Biochemist: A leucine on a loop between two helices marks this site on the target, a DUF1893 domain-containing protein from a Bacillota bacterium.

The target's sequence is: MTDSEKAKELLEKGNYTLVLVSKDQIETDSLRGVHPLLNRMGKDYSSYSAADKVIGKGAAFLYILLKIKNVSCHIISKPALEIFRHYGIHVDYEKLVEHIYNHQKDGYCPVEEATSLVETPEEALPIIYETLKKLGEK

The starting minibinder is: MSEARRIFRKIKRLFRELIRALAEGDDEKMEEIIKRLFKLLEKIFSEGLARELSEREQRNINFVARFAKAIAQ

This is the structural model for those sequences.
């Protein structure tokens, strides 16, 4: 069973939002939004495969910065898919949507709004930090 | 290209420049960009030009306005 298959299975069996697998190394997280990825910034996950629930453009940039090259998810946005394709990251997804809404579905996810305006991971990281700090998640 | 579209492109470019100034810690550049952003935002809203943009683009400029206000404080 591949690392990716193991990550997907663990995600489905557990109550997690993110599972990272590299051979015998397993990391899980249950925080919402981009926080599981954001809290791991500065580390090199190039040997890991990831299973996620919902991936927007902000999360896609964070995967690039973490050097993760194999990702699966339930839902991915079109902008996120385009970013993964541009950077050569393999993604397996169940459903493609136009954009990601916030948890309350009132139309906004501030991180998605902010990252819709930037084109590189280097631009995305400071805007994600400042957006969460200044505007928060509704 | 319409005037609304030209202003929208300028707002996007300045927003990306603002992000770079934030990342570099360049407070003087950040303040300069925020002033230019507010000027363009006032123009696009006060002249009713924002209504010519798509719903998504209107959300984008509203977000930039919120962000710029938060940073300026």

How do they meet?

Structural biologist: That leucine, the target's Leu117, touches the binder's Lys12 and Phe15 on helix 1 and Asn60 on helix 3. The binder has 73 residues, and every target residue we discuss has a higher number. All structures and binding effects here are computed estimates, unchecked by experiment. Each variant is compared with the parent, the best design so far, and replaces it only by coming out ahead.

Biochemist: What does F67R do?

Structural biologist: Phe67, on helix 3, rests against Glu130 and Leu135. The variant comes out far behind in the prediction, with no reliable placement on the target. A charged group probably suits this partly nonpolar patch poorly.

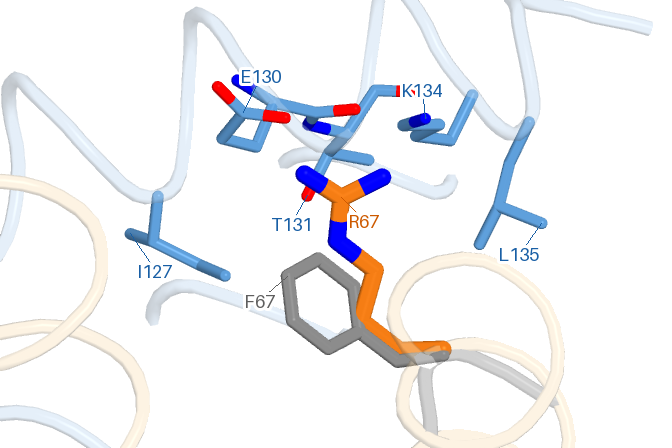
F67R overlaid on the parent's pose near Ile127, Glu130 and Leu135, with the old side chain gray, the new one orange and target residues blue. Only one of the repeated predictions is pictured each time, with dashes for its possible hydrogen bonds; the discussion ignores those that don't recur across predictions.

Biochemist: And K43R, on helix 2?

Structural biologist: Lys43 has no lasting contact with the target, and the prediction is about level. Arginine finds no partner either, so Lys43 stays.

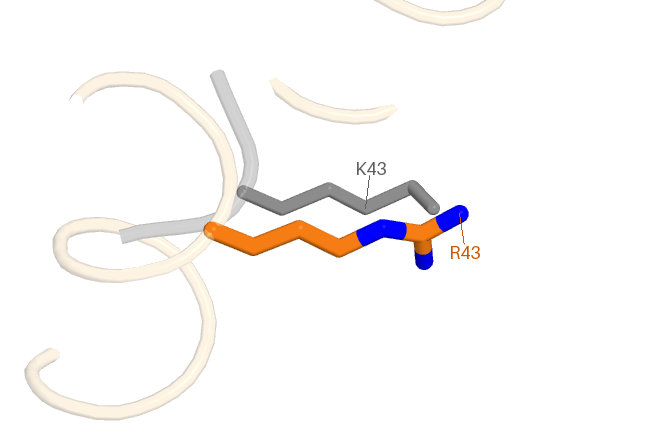
K43R, with no target residue near enough to draw.

Biochemist: What about A23K+M30K+N60Q?

Structural biologist: Ala23 grazes Pro126, Met30 has no steady partner, and Asn60 hydrogen-bonds to Ser116 while touching Leu117. This variant comes out ahead in the prediction and becomes the parent. Gln60 keeps both contacts, Lys23 brushes Glu122 and Pro126, and Lys30 stays off the target. Glutamine's reach or added positive charge near an acidic surface may help, but their effects can't be separated.

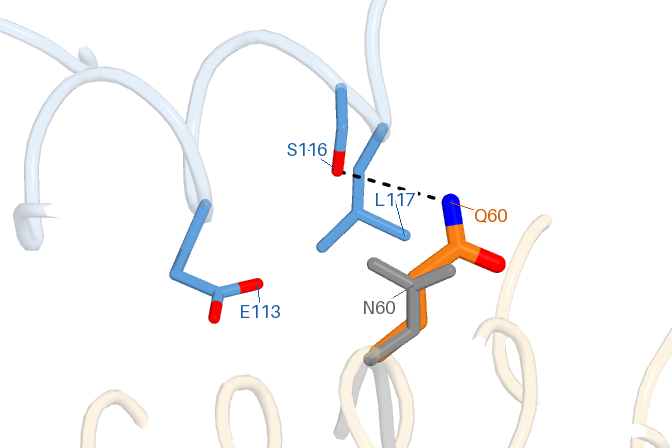
N60Q beside the target's Glu113, Ser116 and Leu117.

Biochemist: F15Y adds a hydroxyl. What follows?

Structural biologist: Phe15 lies against Leu117 and Ile127. The prediction puts tyrosine ahead, and it is carried forward. The ring keeps both contacts and gains a hydrogen bond to the backbone of Ala114. That bond plausibly outweighs losses elsewhere, including the salt bridge from binder Arg59 to Glu113.

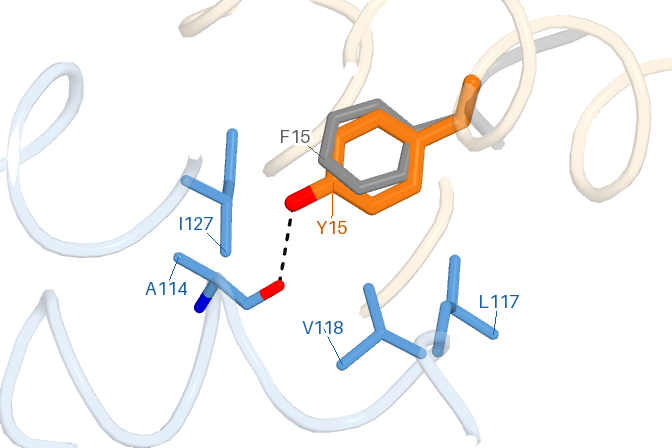
F15Y with the target's Ala114, Leu117 and Ile127.

Biochemist: How does I19L fare?

Structural biologist: Ile19, on helix 1, fits against Glu123, Pro126 and Ile127. Its isomer comes out far behind in the prediction. Leucine retains only Ile127, and binder Lys23 loses its contact with Pro126. Branching close to the backbone seems to fit this surface better.

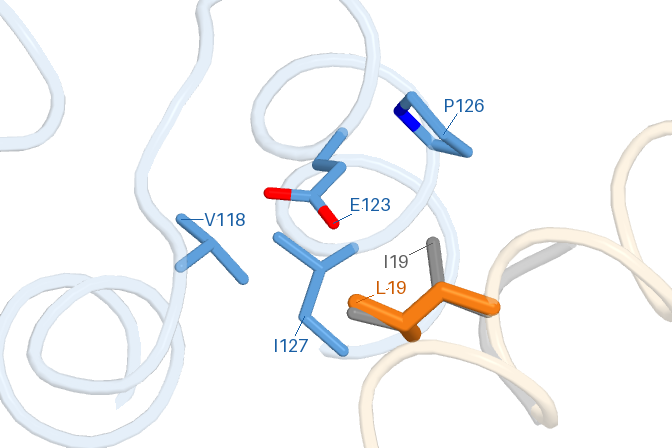
I19L with the target's Glu123, Pro126 and Ile127.

Biochemist: And Q60E?

Structural biologist: Gln60 hydrogen-bonds to Ser116 and leans on Leu117. Glutamate falls far behind in the prediction, leaving the binding arrangement uncertain. Its shape is similar, so the likely trouble is losing a hydrogen-bond donor or bringing negative charge to an acidic site.

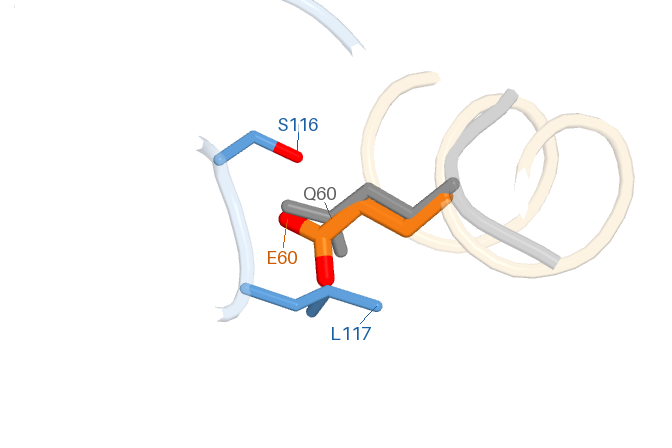
Q60E overlaid on the parent's pose by the target's Ser116 and Leu117.

Biochemist: What happens with R16N?

Structural biologist: Arg16, on helix 1, forms salt bridges with Glu119 and Glu123. In the prediction, this variant lands far behind. Asparagine hydrogen-bonds to the backbone of Leu117, which apparently can't make up for the lost charge pairing.

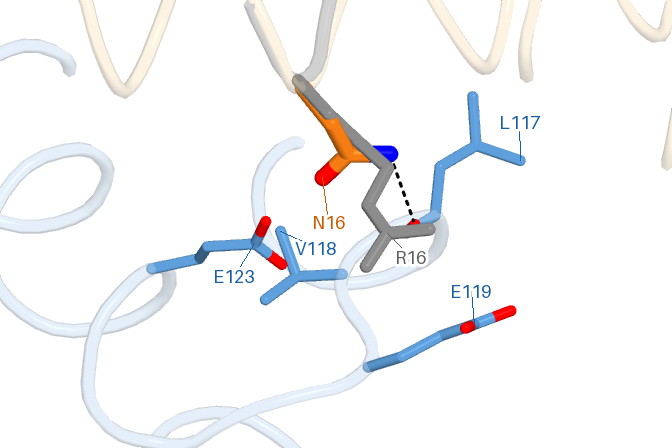
R16N with the target's Leu117, Glu119 and Glu123.

Biochemist: And L22I, farther along that helix?

Structural biologist: Leu22 only skims Glu130. Isoleucine comes out ahead in the prediction and joins the parent. It settles against Glu130, as does binder Ile71, while binder Arg66 gains a salt bridge to Glu113. The altered branching may seat both helices better.

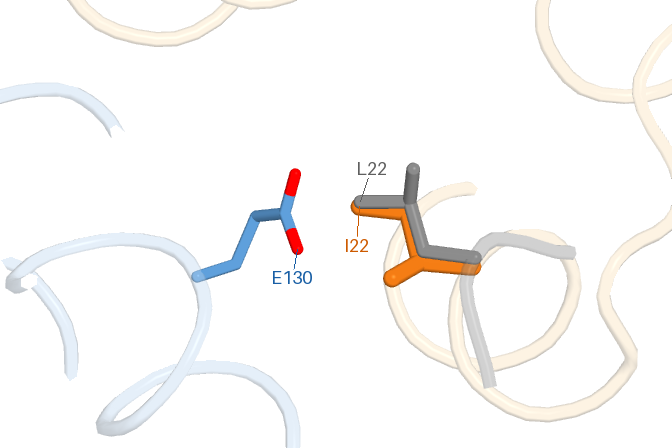
L22I beside the target's Glu130.

Biochemist: What does K12W do?

Structural biologist: Lys12 lies along Leu117 and pairs with Glu119. Tryptophan comes out far behind in the prediction, and no convincing complex emerges. Its rigid bulk may fit poorly against the loop, and it removes a positive charge.

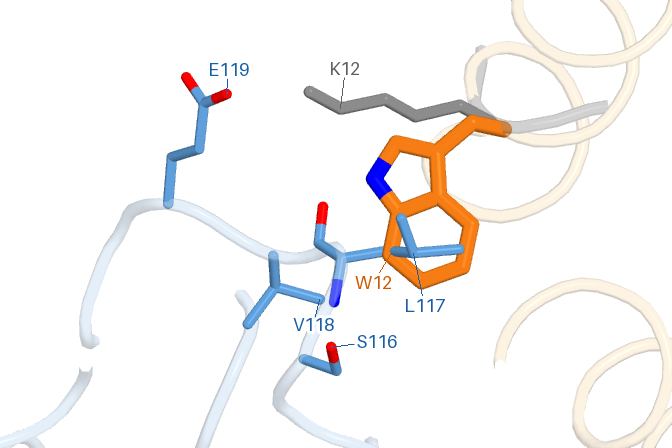
K12W overlaid on the parent's pose near the target's Leu117 and Glu119.

Biochemist: How about I22R?

Structural biologist: Ile22 rests on Glu130. The prediction places arginine far behind. It makes a salt bridge with Glu130 but also approaches the positive Lys134, and binder residues 12, 19 and 23 lose contacts. Repulsion and a disturbed fit probably cost more than the bridge returns.

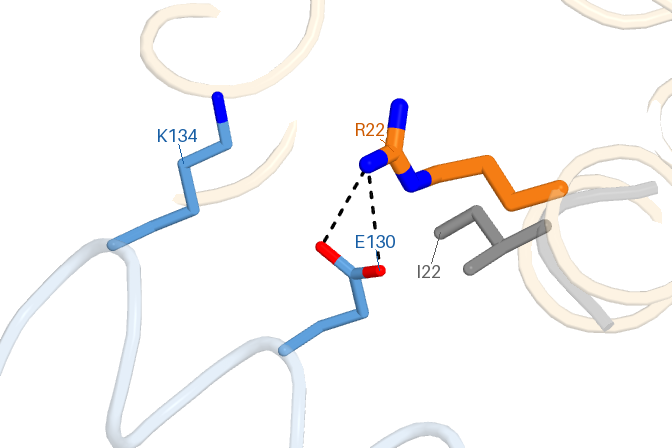
I22R with the target's Glu130 and Lys134.

Biochemist: And Y15L+R16N+F63N?

Structural biologist: Tyr15 bonds to the Ala114 backbone, Arg16 pairs with Glu119 and Glu123, and Phe63, on helix 3, covers Glu113, Ala114 and Leu135. The combination comes out far behind in the prediction, without a dependable bound position. R16N is already costly alone, so the price of losing either ring is unclear.

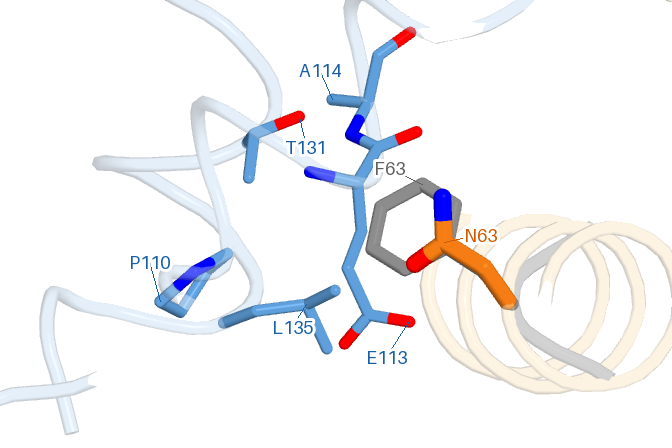
F63N overlaid on the parent's pose near the target's Glu113, Ala114 and Leu135.

Biochemist: What about E42D?

Structural biologist: Glu42, on helix 2, has no regular target partner. The variant runs about even in the prediction and isn't kept. Aspartate also stays out of the interface, which probably explains it.

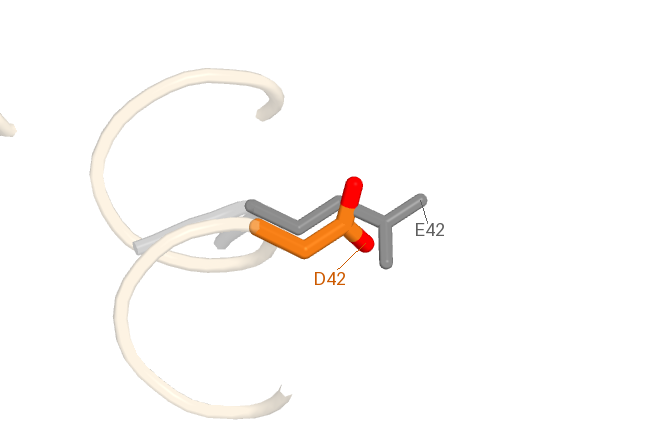
E42D, with no target residue close enough to show.

Biochemist: How does Y15V+F63R+R66L compare?

Structural biologist: Tyr15 touches Ala114, Leu117 and Ile127, Phe63 touches Glu113, Ala114 and Leu135, and Arg66 pairs with Glu113. This one ends far behind in the prediction and can't be placed with confidence. Losing aromatic packing and a salt bridge could explain that, though no single mutation can be blamed.

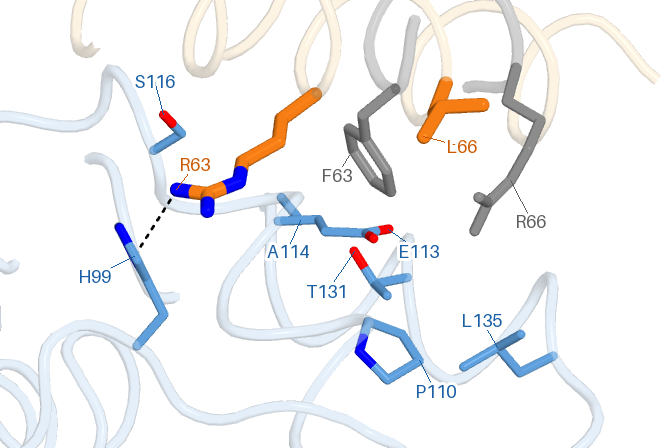
F63R+R66L with target residues including Glu113, Ala114 and Leu135.

Biochemist: And K12R?

Structural biologist: Lys12 contacts Leu117 and bridges to Glu119. The prediction is roughly a tie, so lysine stays. Arginine keeps the Leu117 contact without the bridge, suggesting that a long, flexible side chain matters more here than that particular pairing.

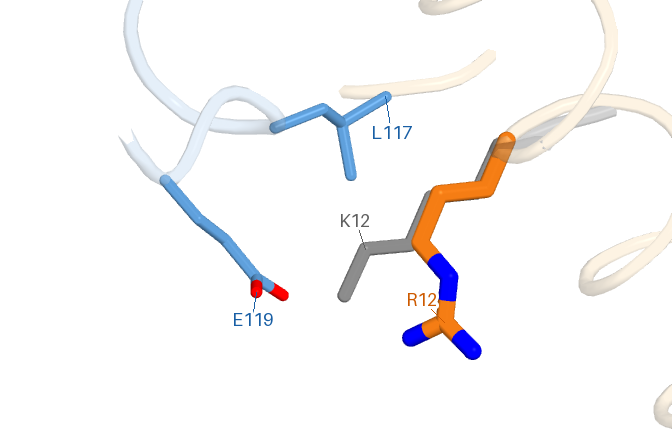
K12R with the target's Leu117 and Glu119.

Biochemist: What does I19V do?

Structural biologist: Ile19 meets Glu123, Pro126 and Ile127. Valine comes out about level in the prediction and isn't adopted. It loses Pro126 but holds Glu123 and Ile127. Unlike leucine, it shares isoleucine's branch at the beta carbon, which may be why it is tolerated.

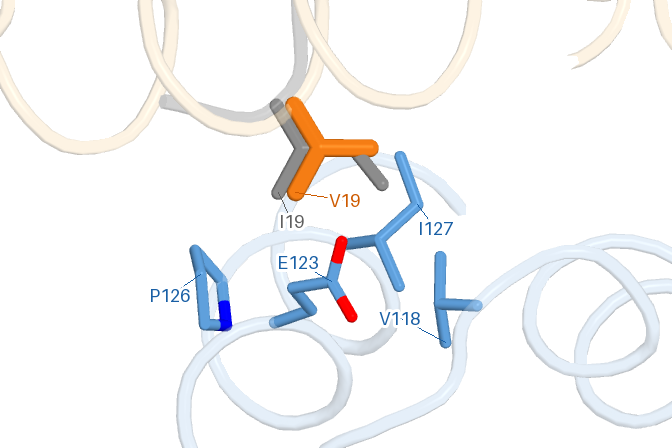
I19V with the target's Glu123, Pro126 and Ile127.

Biochemist: And I19V+F67N?

Structural biologist: Ile19 has those same partners, and Phe67 now lies against Ile127 and Glu130. The pair trails far behind in the prediction, with no trustworthy binding geometry. Since I19V alone changes little, the small, polar Asn67 is the likely cause.

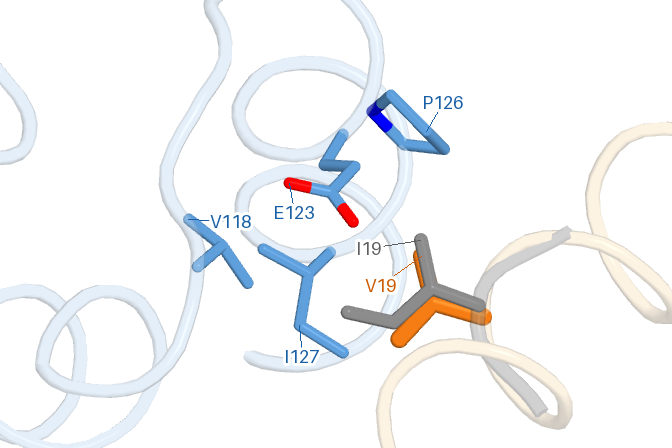
I19V overlaid on the parent's pose near the target's Glu123, Pro126 and Ile127.

Biochemist: What about R16K+F67L?

Structural biologist: Arg16 bridges to Glu119 and Glu123, while Phe67 touches Ile127 and Glu130. Together the mutations come out ahead in the prediction, and both are kept. Lys16 pairs with Glu119, which binder Lys12 releases, and Leu67 nestles against Ile127 and Leu135. Leucine may fit that nonpolar patch better while lysine preserves the charge, but neither is tested alone.

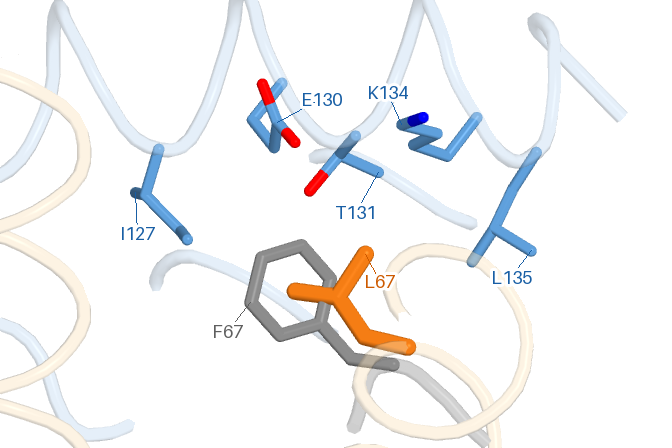
F67L with the target's Ile127, Glu130 and Leu135.

Biochemist: How does I22A+R51E fare?

Structural biologist: Ile22 sits on Glu130, and Arg51, in a binder loop, has no stable target contact. The prediction leaves this variant far behind. Ala22 hardly reaches Glu130, Glu51 finds no partner, and Lys16 loses its salt bridge. Reduced packing is a plausible cause, though the charge reversal could contribute.

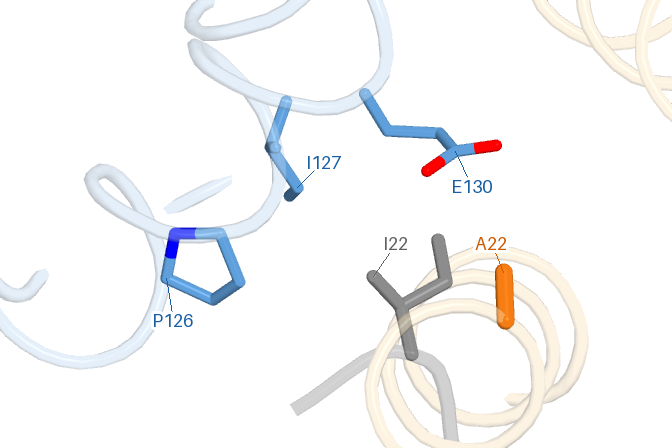
I22A with the target's Pro126, Ile127 and Glu130.

Biochemist: Which design is best overall?

Structural biologist: The one carrying F15Y+R16K+L22I+A23K+M30K+N60Q+F67L. It comes out far ahead of the start in the prediction, with a confidently modelled interface.

Its sequence is: MSEARRIFRKIKRLYKELIRAIKEGDDEKKEEIIKRLFKLLEKIFSEGLARELSEREQRQINFVARLAKAIAQ

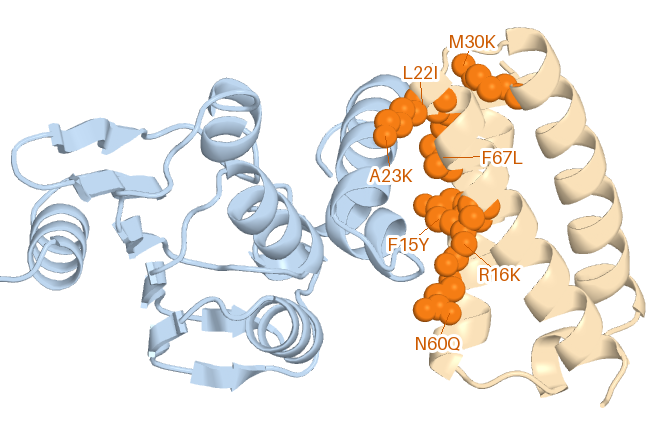
The final complex, with the target pale blue, the binder pale orange and side chains that differ from the start as orange spheres.

Biochemist: So what does this target want from a binder?

Structural biologist: The predictions favor close nonpolar packing from helices 1 and 3, bordered by positive charge. Around the target's Leu117, that means a flexible lysine or arginine at binder position 12, a tyrosine at 15 bonding to the Ala114 backbone, and a neutral amide at 60 for Ser116. Position 16 does best with a positive side chain that reaches Glu119.

Along the target helix bearing Ile127 and Glu130, they favor beta-branched residues, with isoleucine or valine at 19 and isoleucine at 22. Helix 3 supplies Phe63 against Ala114 and Leu135, a hydrophobic residue such as leucine at 67, and Ile71 against Glu130 and Lys134.

They disfavor tryptophan at 12, asparagine at 16, leucine at 19, arginine at 22, glutamate at 60 and polar side chains at 67. Shrinking residue 22 or removing the rings at 15 and 63 also looks risky, though that evidence comes from combined mutations. Conservative swaps on helix 2 make little predicted difference.